Target, Heme-binding protein 2-like from Decapoda: MRTFAALALLAQVCQLALAIESAPYDLVNSAETYEERVYPAQKWVTTSHLSISHHEATNDVMFRKLFNYIDGQNDAAMKIDMTAPVTTLVIPGEGPNCENNFTMSFYVPAAHQDNPPTPTNPDVYIEERPELHDWIVNAAQLHDDLVAAGEEGVDFQTYYTVGYDSPFVIIGRNNEVWFMKNDMN

Starting minibinder, 63 residues: SKHIPPTAVFRAKYAYEKLGIENLSKEDRELIKEVWRSHKDSGDEDARDIAQELLKRLLEEEQ

In silico complex, binder last:
């Protein structure tokens, strides 16, 4: 009894120490190659960067700004746990010289949703992200699958690239793409 | 090429602070060394300074 209880407690503690909180959503539909989800309105910490390169914007510029916020660059000097996913909104052609607007966000953990500390970097802000109805495709053949399924009212012009990296994975990869339903327009 | 992006440096810092250097796996310890090798001569001063500090802490613990 003691040995079993001790092992269960140790496993539980290890899971909590390694657990990464995820942004909540409701699963609406699951197809063979994609999902339809509703993400409720929640707060995210967000920054933007104009570039021709998704890699440069995300890996070299935006990630460190958001990391610095959770690492204490806020008005409470508070360390905040990293969450999943990391989202990058892509708005094509918004800048001069055919640059895109890339907007990267971290989900604010539930413990801080009511009153997240204010970023001290003026490039970083708390986004009150509205409820999103979206289609999620796992990292391949995105457009053609939705068209083949007969889904209409999909915004293919402005989309998210989305990464689910553990804080213990040194090199991140995008895992999903999110396309939004145009009925919000 | 064998470019390790600056995000790897910041993620390694987070992992160290959450686990402590003594609780990192052998694979994570080797990755810290590789992160340092990749950034030791970088013009990105923040990434270079963090990578160097992580390596310093790792070597002190191994003694």
């Amino acid at each position: 009894m003691r040995t079993f209880a001790a092992l269960a407690l140790l496993a539980q503690v290890c899971q909590l120490a390694l657990a990464i909180e995820s942004a909540p959503y409701d699963l609406v539909n699951s197809a063979e190659t994609y999902e339809e989800r509703v993400y409720p309105a929640q707060k995210w910490v967000t920054t933007s960067h104009l570039s021709i390169s998704h890699h440069e914007a995300t890996n070299d510029v935006m990630f460190r700004k958001l990391f610095n916020y959770i690492d204490g660059q806020n008005d409470a000097a508070m360390k905040i746990d990293m969450t999943a996913p990391v989202t990058t909104l892509v708005i094509p052609g918004e800048g001069p010289n055919c640059e895109n607007n890339f907007t990267m966000s971290f989900y604010v953990p539930a413990a801080h949703q009511d009153n997240p500390p204010t970023p001290t970097n003026p490039d970083v802000y708390i986004e009150e992200r509205p409820e999103l109805h979206d289609w999620i495709v796992n990292a391949a053949q995105l457009h053609d699958d939705l068209v083949a399924a007969g889904e209409e009212g999909v915004d293919f012009q402005t989309y998210y690239t989305v990464g689910y990296d553990s804080p213990f994975v040194i090199i991140g990869r995008n895992n999903e793409v999110w396309f939004m339903k145009n009925d919000m327009n | 090429s064998k470019h390790i992006p600056p995000t790897a440096v910041f993620r390694a810092k987070y992992a160290y602070e959450k686990l402590g250097i003594e609780n990192l796996s052998k694979e994570d310890r080797e990755l810290i060394k590789e992160v340092w090798r990749s950034h030791k001569d970088s013009g990105d001063e923040d990434a270079r300074d963090i990578a160097q500090e992580l390596l310093k802490r790792l070597l002190e613990e191994e003694q």

The site combines a helical stretch of the target, bearing Asn59, Phe63, Arg64, Phe67 and Asp71, with loops spanning Lys79 to Met82 and Asp165 to Ile170. The binder meets it mainly through helix 1. All structures and outcomes here are predictions, with no affinity measurements behind them. Each design is built on and compared with the current lead, initially the starting sequence.

Design 1 makes the change Y14I in helix 1. Tyr14 rests against target Phe67, Met82 and Pro167 and hydrogen-bonds to the Met82 backbone. The change is predicted to be very harmful, and no reliable binding pose emerges. Isoleucine is short, branched and without a hydroxyl, so it probably sacrifices both reach and the hydrogen bond.

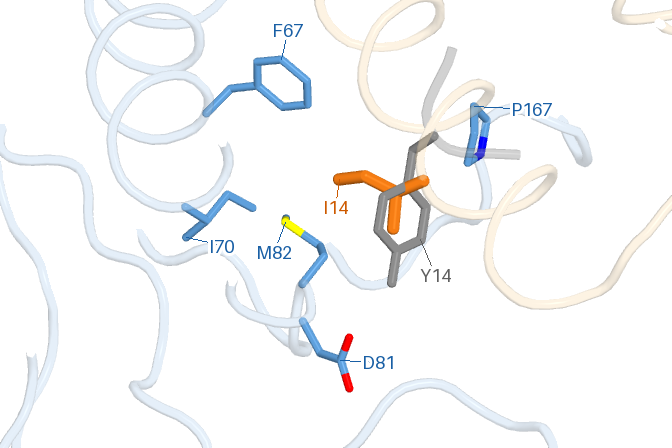
Y14I, with the old side chain gray, the new one orange, and target Phe67, Ile70, Asp81, Met82 and Pro167 blue. These views use one predicted model apiece and draw its polar contacts as dashes; a bond that most other predictions lack is treated as absent in the text.

Design 2, K13N, replaces a helix 1 lysine that forms a salt bridge with target Asp71 while lying near the positive target Lys79. This is predicted to be strongly harmful, leaving the binder's placement uncertain. The salt bridge, which neutral asparagine cannot make, seems to outweigh any repulsion.

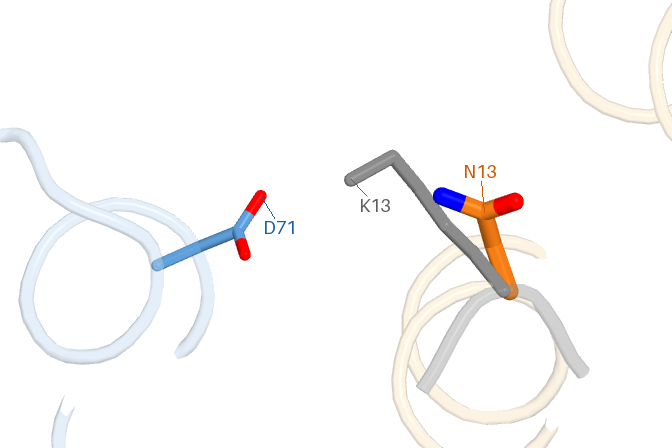
K13N laid onto the earlier design's pose, beside target Asp71.

Design 3 pairs A15L with D44T. Ala15 in helix 1 touches target Phe168, and the binder's loop residue Asp44 forms a salt bridge with target Arg64. Together the changes are predicted to be harmful. No dependable pose results. Leucine may crowd the interface, but neither change can be blamed alone.

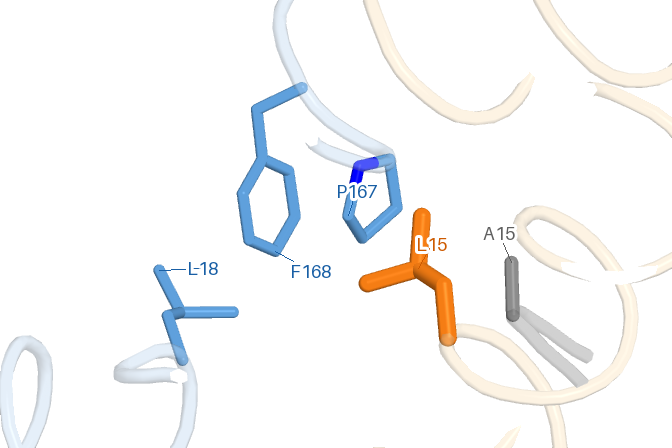
A15L near target Leu18, Pro167 and Phe168.

Design 4 tries R11K, where the helix 1 arginine lies against target Phe63 and Asp165. The swap is predicted to be harmless but brings no gain, so the current lead stays. Lys11 keeps the contact with target Phe63 and meets Pro167, suggesting that another long side chain can supply similar packing.

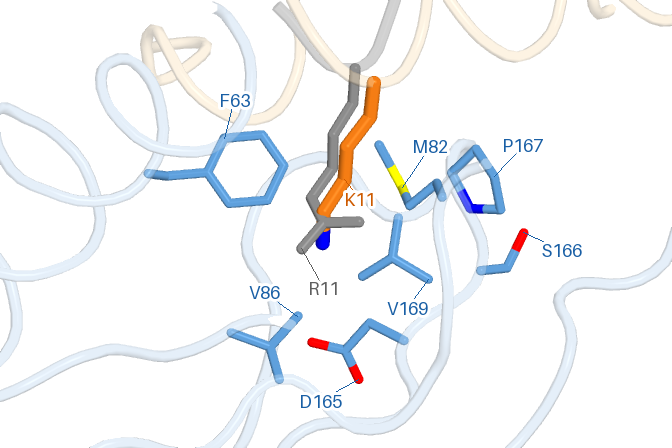
R11K among target Phe63, Met82, Asp165 and Pro167.

Design 5, Y14R, exchanges the tyrosine lying between target Phe67, Met82 and Pro167 for arginine. The predicted effect is very harmful, with no trustworthy pose. Arginine has length and hydrogen-bond donors, but its flexible, charged side chain is probably a poor substitute for a ring among nonpolar neighbors.

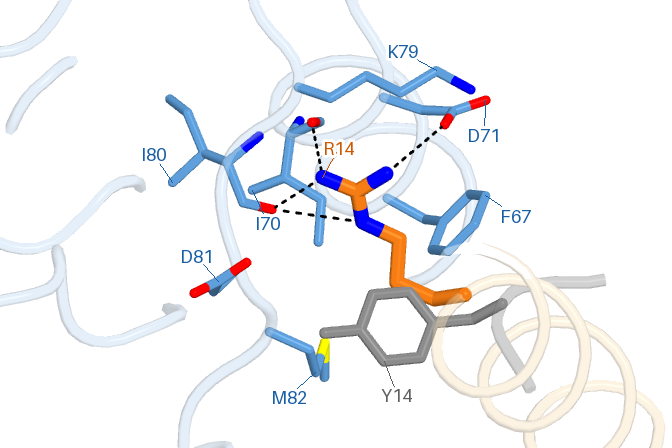
Y14R with target Phe67, Asp71, Lys79, Asp81 and Met82.

Design 6 combines T7Y and R11E in helix 1. Thr7 contacts target Asn59 and Phe63, and binder Arg11 contacts target Phe63 and Asp165. The pair is predicted to be harmless, about level with the current lead, and is not kept. Tyr7 retains threonine's contacts and hydrogen-bonds to target Arg173, while Glu11 lies against target Phe63, Met82 and Pro167. Positive charge at position 11 looks dispensable here, although one change could be compensating for the other.

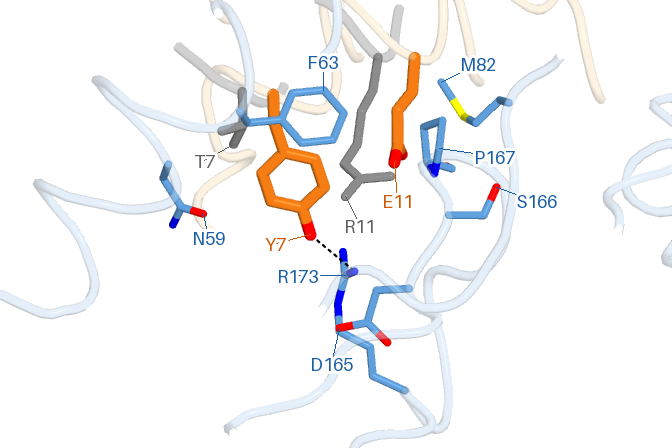
T7Y and R11E with target Asn59, Phe63, Met82, Asp165, Pro167 and Arg173.

Design 7 tests Y14M, removing the ring that sits against target Phe67 and the hydroxyl that bonds to the target's Met82 backbone. It is predicted to be severely harmful, and the binder finds no convincing position. As with isoleucine, hydrophobicity alone appears insufficient. All three replacements are consistent with a need for tyrosine's ring, its hydroxyl, or both.

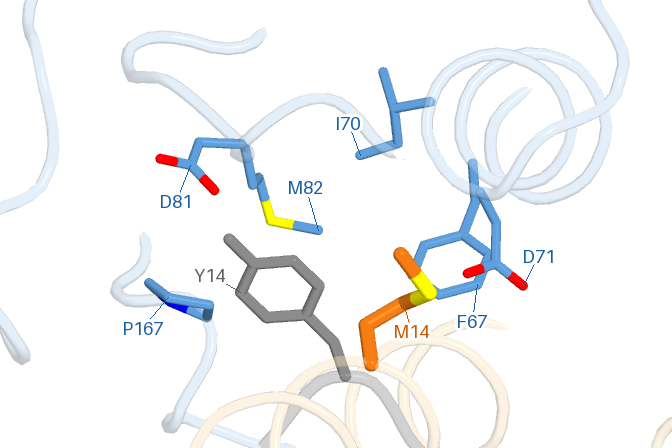
Y14M laid onto the earlier design's pose, with target Phe67, Asp81, Met82 and Pro167.

Design 8 makes T7A, trimming the threonine beside target Asn59 and Phe63. The change is predicted to be harmless, and the current lead stands. Ala7 keeps both contacts and makes a backbone-to-backbone hydrogen bond with target Asn59, while binder Pro6 picks up target Asp60. Side-chain size seems to matter little here.

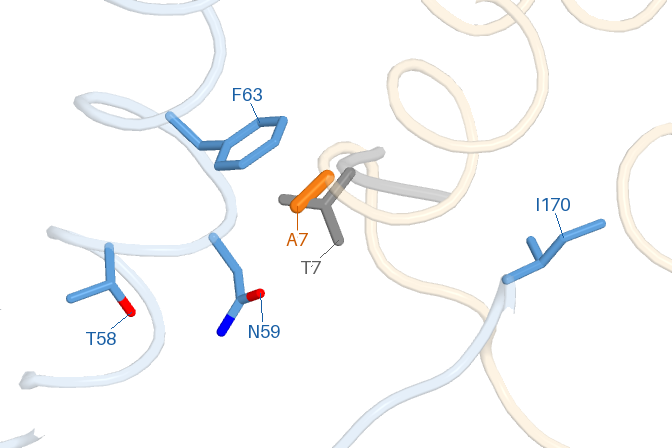
T7A near target Thr58, Asn59, Phe63 and Ile170.

Design 9, E17K, reverses a charge in helix 1. Glu17 forms a salt bridge with target Lys79 but sits close to the acidic target Asp71. The reversal is predicted to be highly harmful, and the pose becomes unreliable. A likely reason is that attraction to target Lys79 turns into repulsion, with binder Lys13 already nearby.

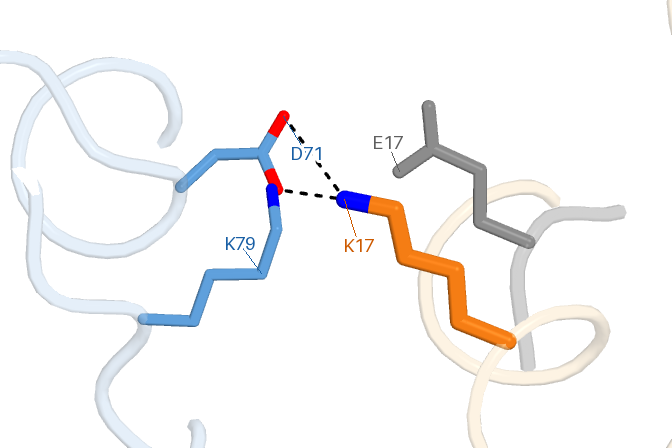
E17K beside target Asp71 and Lys79.

Design 10 makes D28E in helix 2, where the aspartate only grazes target Phe168. This is predicted to be helpful, and the design becomes the current lead. Glu28 now rests on that ring, probably because its extra methylene adds reach and nonpolar surface. Binder Lys13 and Tyr14 also gain packing against target Phe67 and Asp81, respectively.

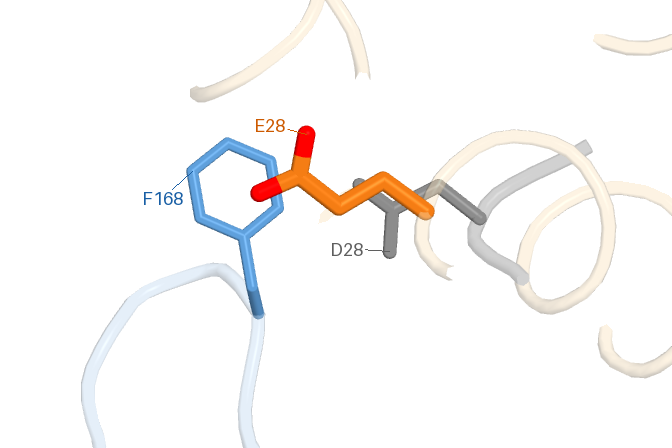
D28E beside target Phe168.

Design 11 combines K13G and L19F in helix 1. Lys13 touches target Phe67 and pairs with Asp71, whereas binder Leu19 has no consistent partner in the current lead. The combination is predicted to be very harmful and yields no credible pose. Glycine removes the salt bridge and tends to loosen helices, which fits the K13N result, though phenylalanine may contribute too.

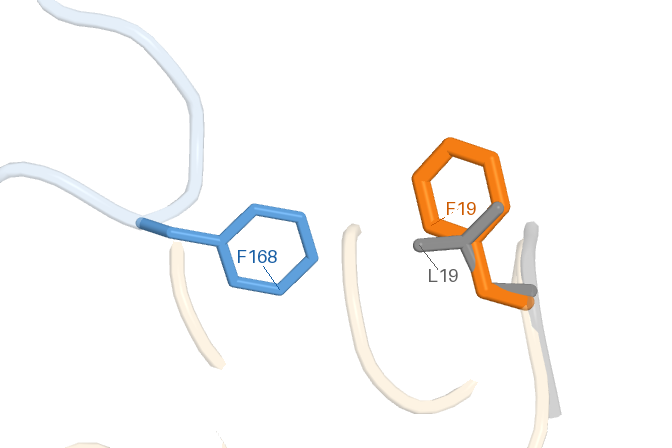
L19F laid onto the earlier design's pose, near target Phe168.

Design 12, P5K, alters a loop proline just before helix 1 that brushes target Asn59 and Ile170. It is predicted to be strongly harmful. Binder Lys5 and Arg11 both form salt bridges with target Asp165, and binder Pro6 meets target Asn59 as Thr7 loses its hydrogen bond there. These contacts do not readily explain so large a drop. Proline's rigidity may help position the start of the helix.

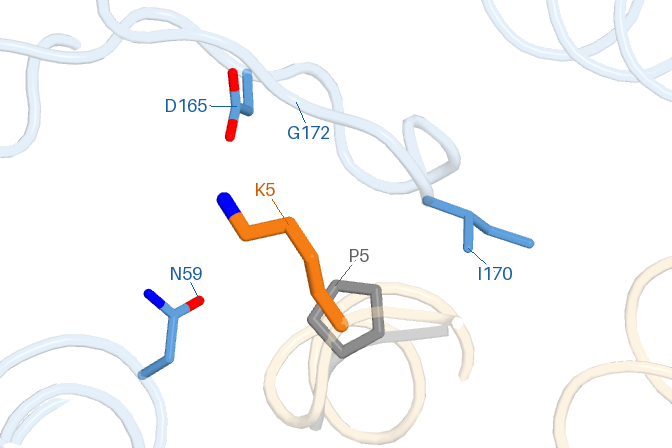
P5K with the old binder laid onto the new pose, near target Asn59, Asp165, Ile170 and Gly172.

Design 13 makes D44S, removing the loop carboxylate paired with target Arg64. The change is predicted to be helpful and joins D28E in the current lead. Ser44 scarcely reaches the arginine. Elsewhere, binder Asp46 hydrogen-bonds to target Asn68, binder Ile32 meets target Phe168, and binder Ala15 trades Phe168 for target Leu18. Releasing the salt bridge may let the binder settle more favorably.

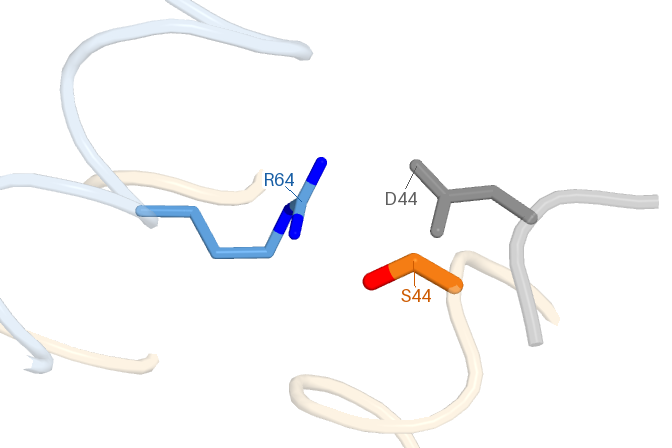
D44S beside target Arg64.

Design 14 brings D46Q and A47V to helix 3. Asp46 forms a salt bridge with target Arg64 and a hydrogen bond with target Asn68, while binder Ala47 makes no persistent target contact. The pair is predicted to be helpful, and both are carried forward. Gln46 keeps the hydrogen bond without the salt bridge, and Val47 still lacks a regular target partner. A neutral amide may suit this edge, or valine may improve the binder's own packing, but their effects cannot be separated.

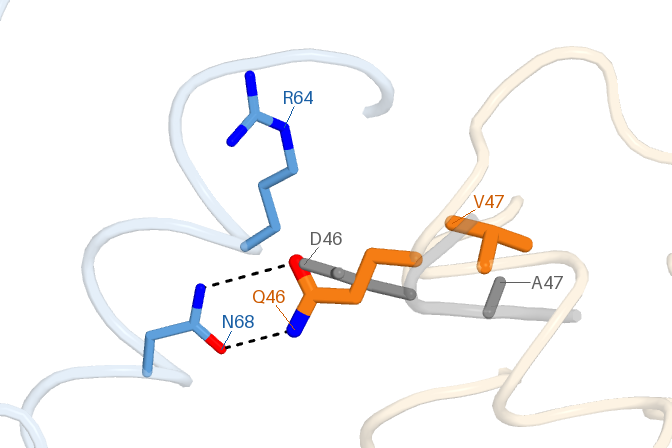
D46Q and A47V with target Arg64 and Asn68.

Design 15 combines R11V and L19P in helix 1. Arg11 now lies against target Phe63, Met82 and Asp165 through Pro167, hydrogen-bonding to the Asp165 backbone, and binder Leu19 touches target Leu18. The result is predicted to be very harmful, so neither change is kept. Val11 meets target Pro167 and Ile170, and binder Pro19 has no lasting contact. The binder shifts, with its Glu28 and Leu31 leaving target Phe168 for the target's N-terminal region. Proline probably distorts the helix, and valine's short reach may add to the loss.

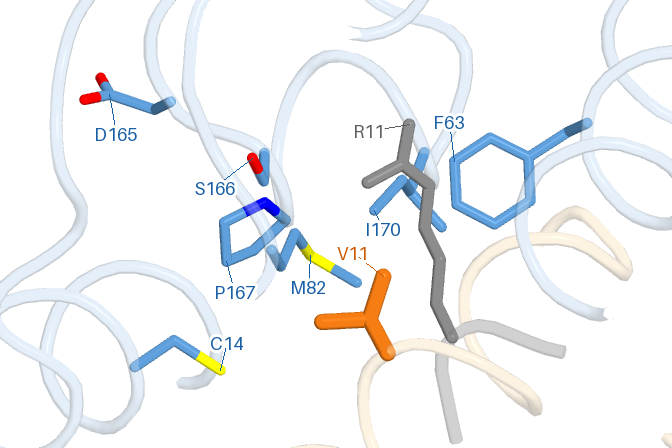
R11V among target Phe63, Met82, Asp165, Pro167 and Ile170.

The best overall is design 14, which carries D28E, D44S, D46Q and A47V. It is predicted to be far better than the start, with a confidently modelled interface.

Its sequence: SKHIPPTAVFRAKYAYEKLGIENLSKEERELIKEVWRSHKDSGSEQVRDIAQELLKRLLEEEQ

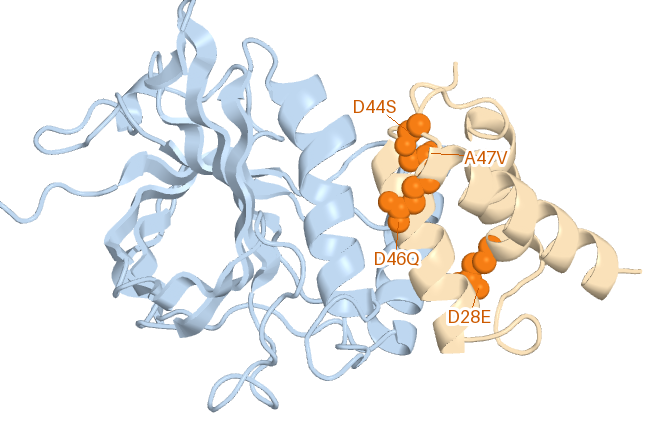
The final complex, with the target pale blue, the binder pale orange, and side chains that differ from the start as orange spheres.

The predictions favor an interface carried by binder helix 1, with Phe10 against target Phe63 and Phe67, and Tyr14 reaching from Phe67 to the target's Met82 backbone. They also favor complementary charges, with binder Lys13 facing target Asp71 and binder Glu17 facing target Lys79. Position 11 appears to want a long side chain more than a particular charge, while position 7 is permissive. On helix 2, glutamate is preferred to aspartate at 28, where it joins Leu31 and Ile32 around target Phe168. Near target Arg64 and Asn68, the favored design uses neutral polar residues, Ser44 and Gln46, the latter tested only alongside Val47.

The predictions argue against replacing binder Tyr14 or Pro5, removing the charge at 13 or reversing it at 17, and probably against proline late in helix 1. An added salt bridge does not by itself make a better predicted binder.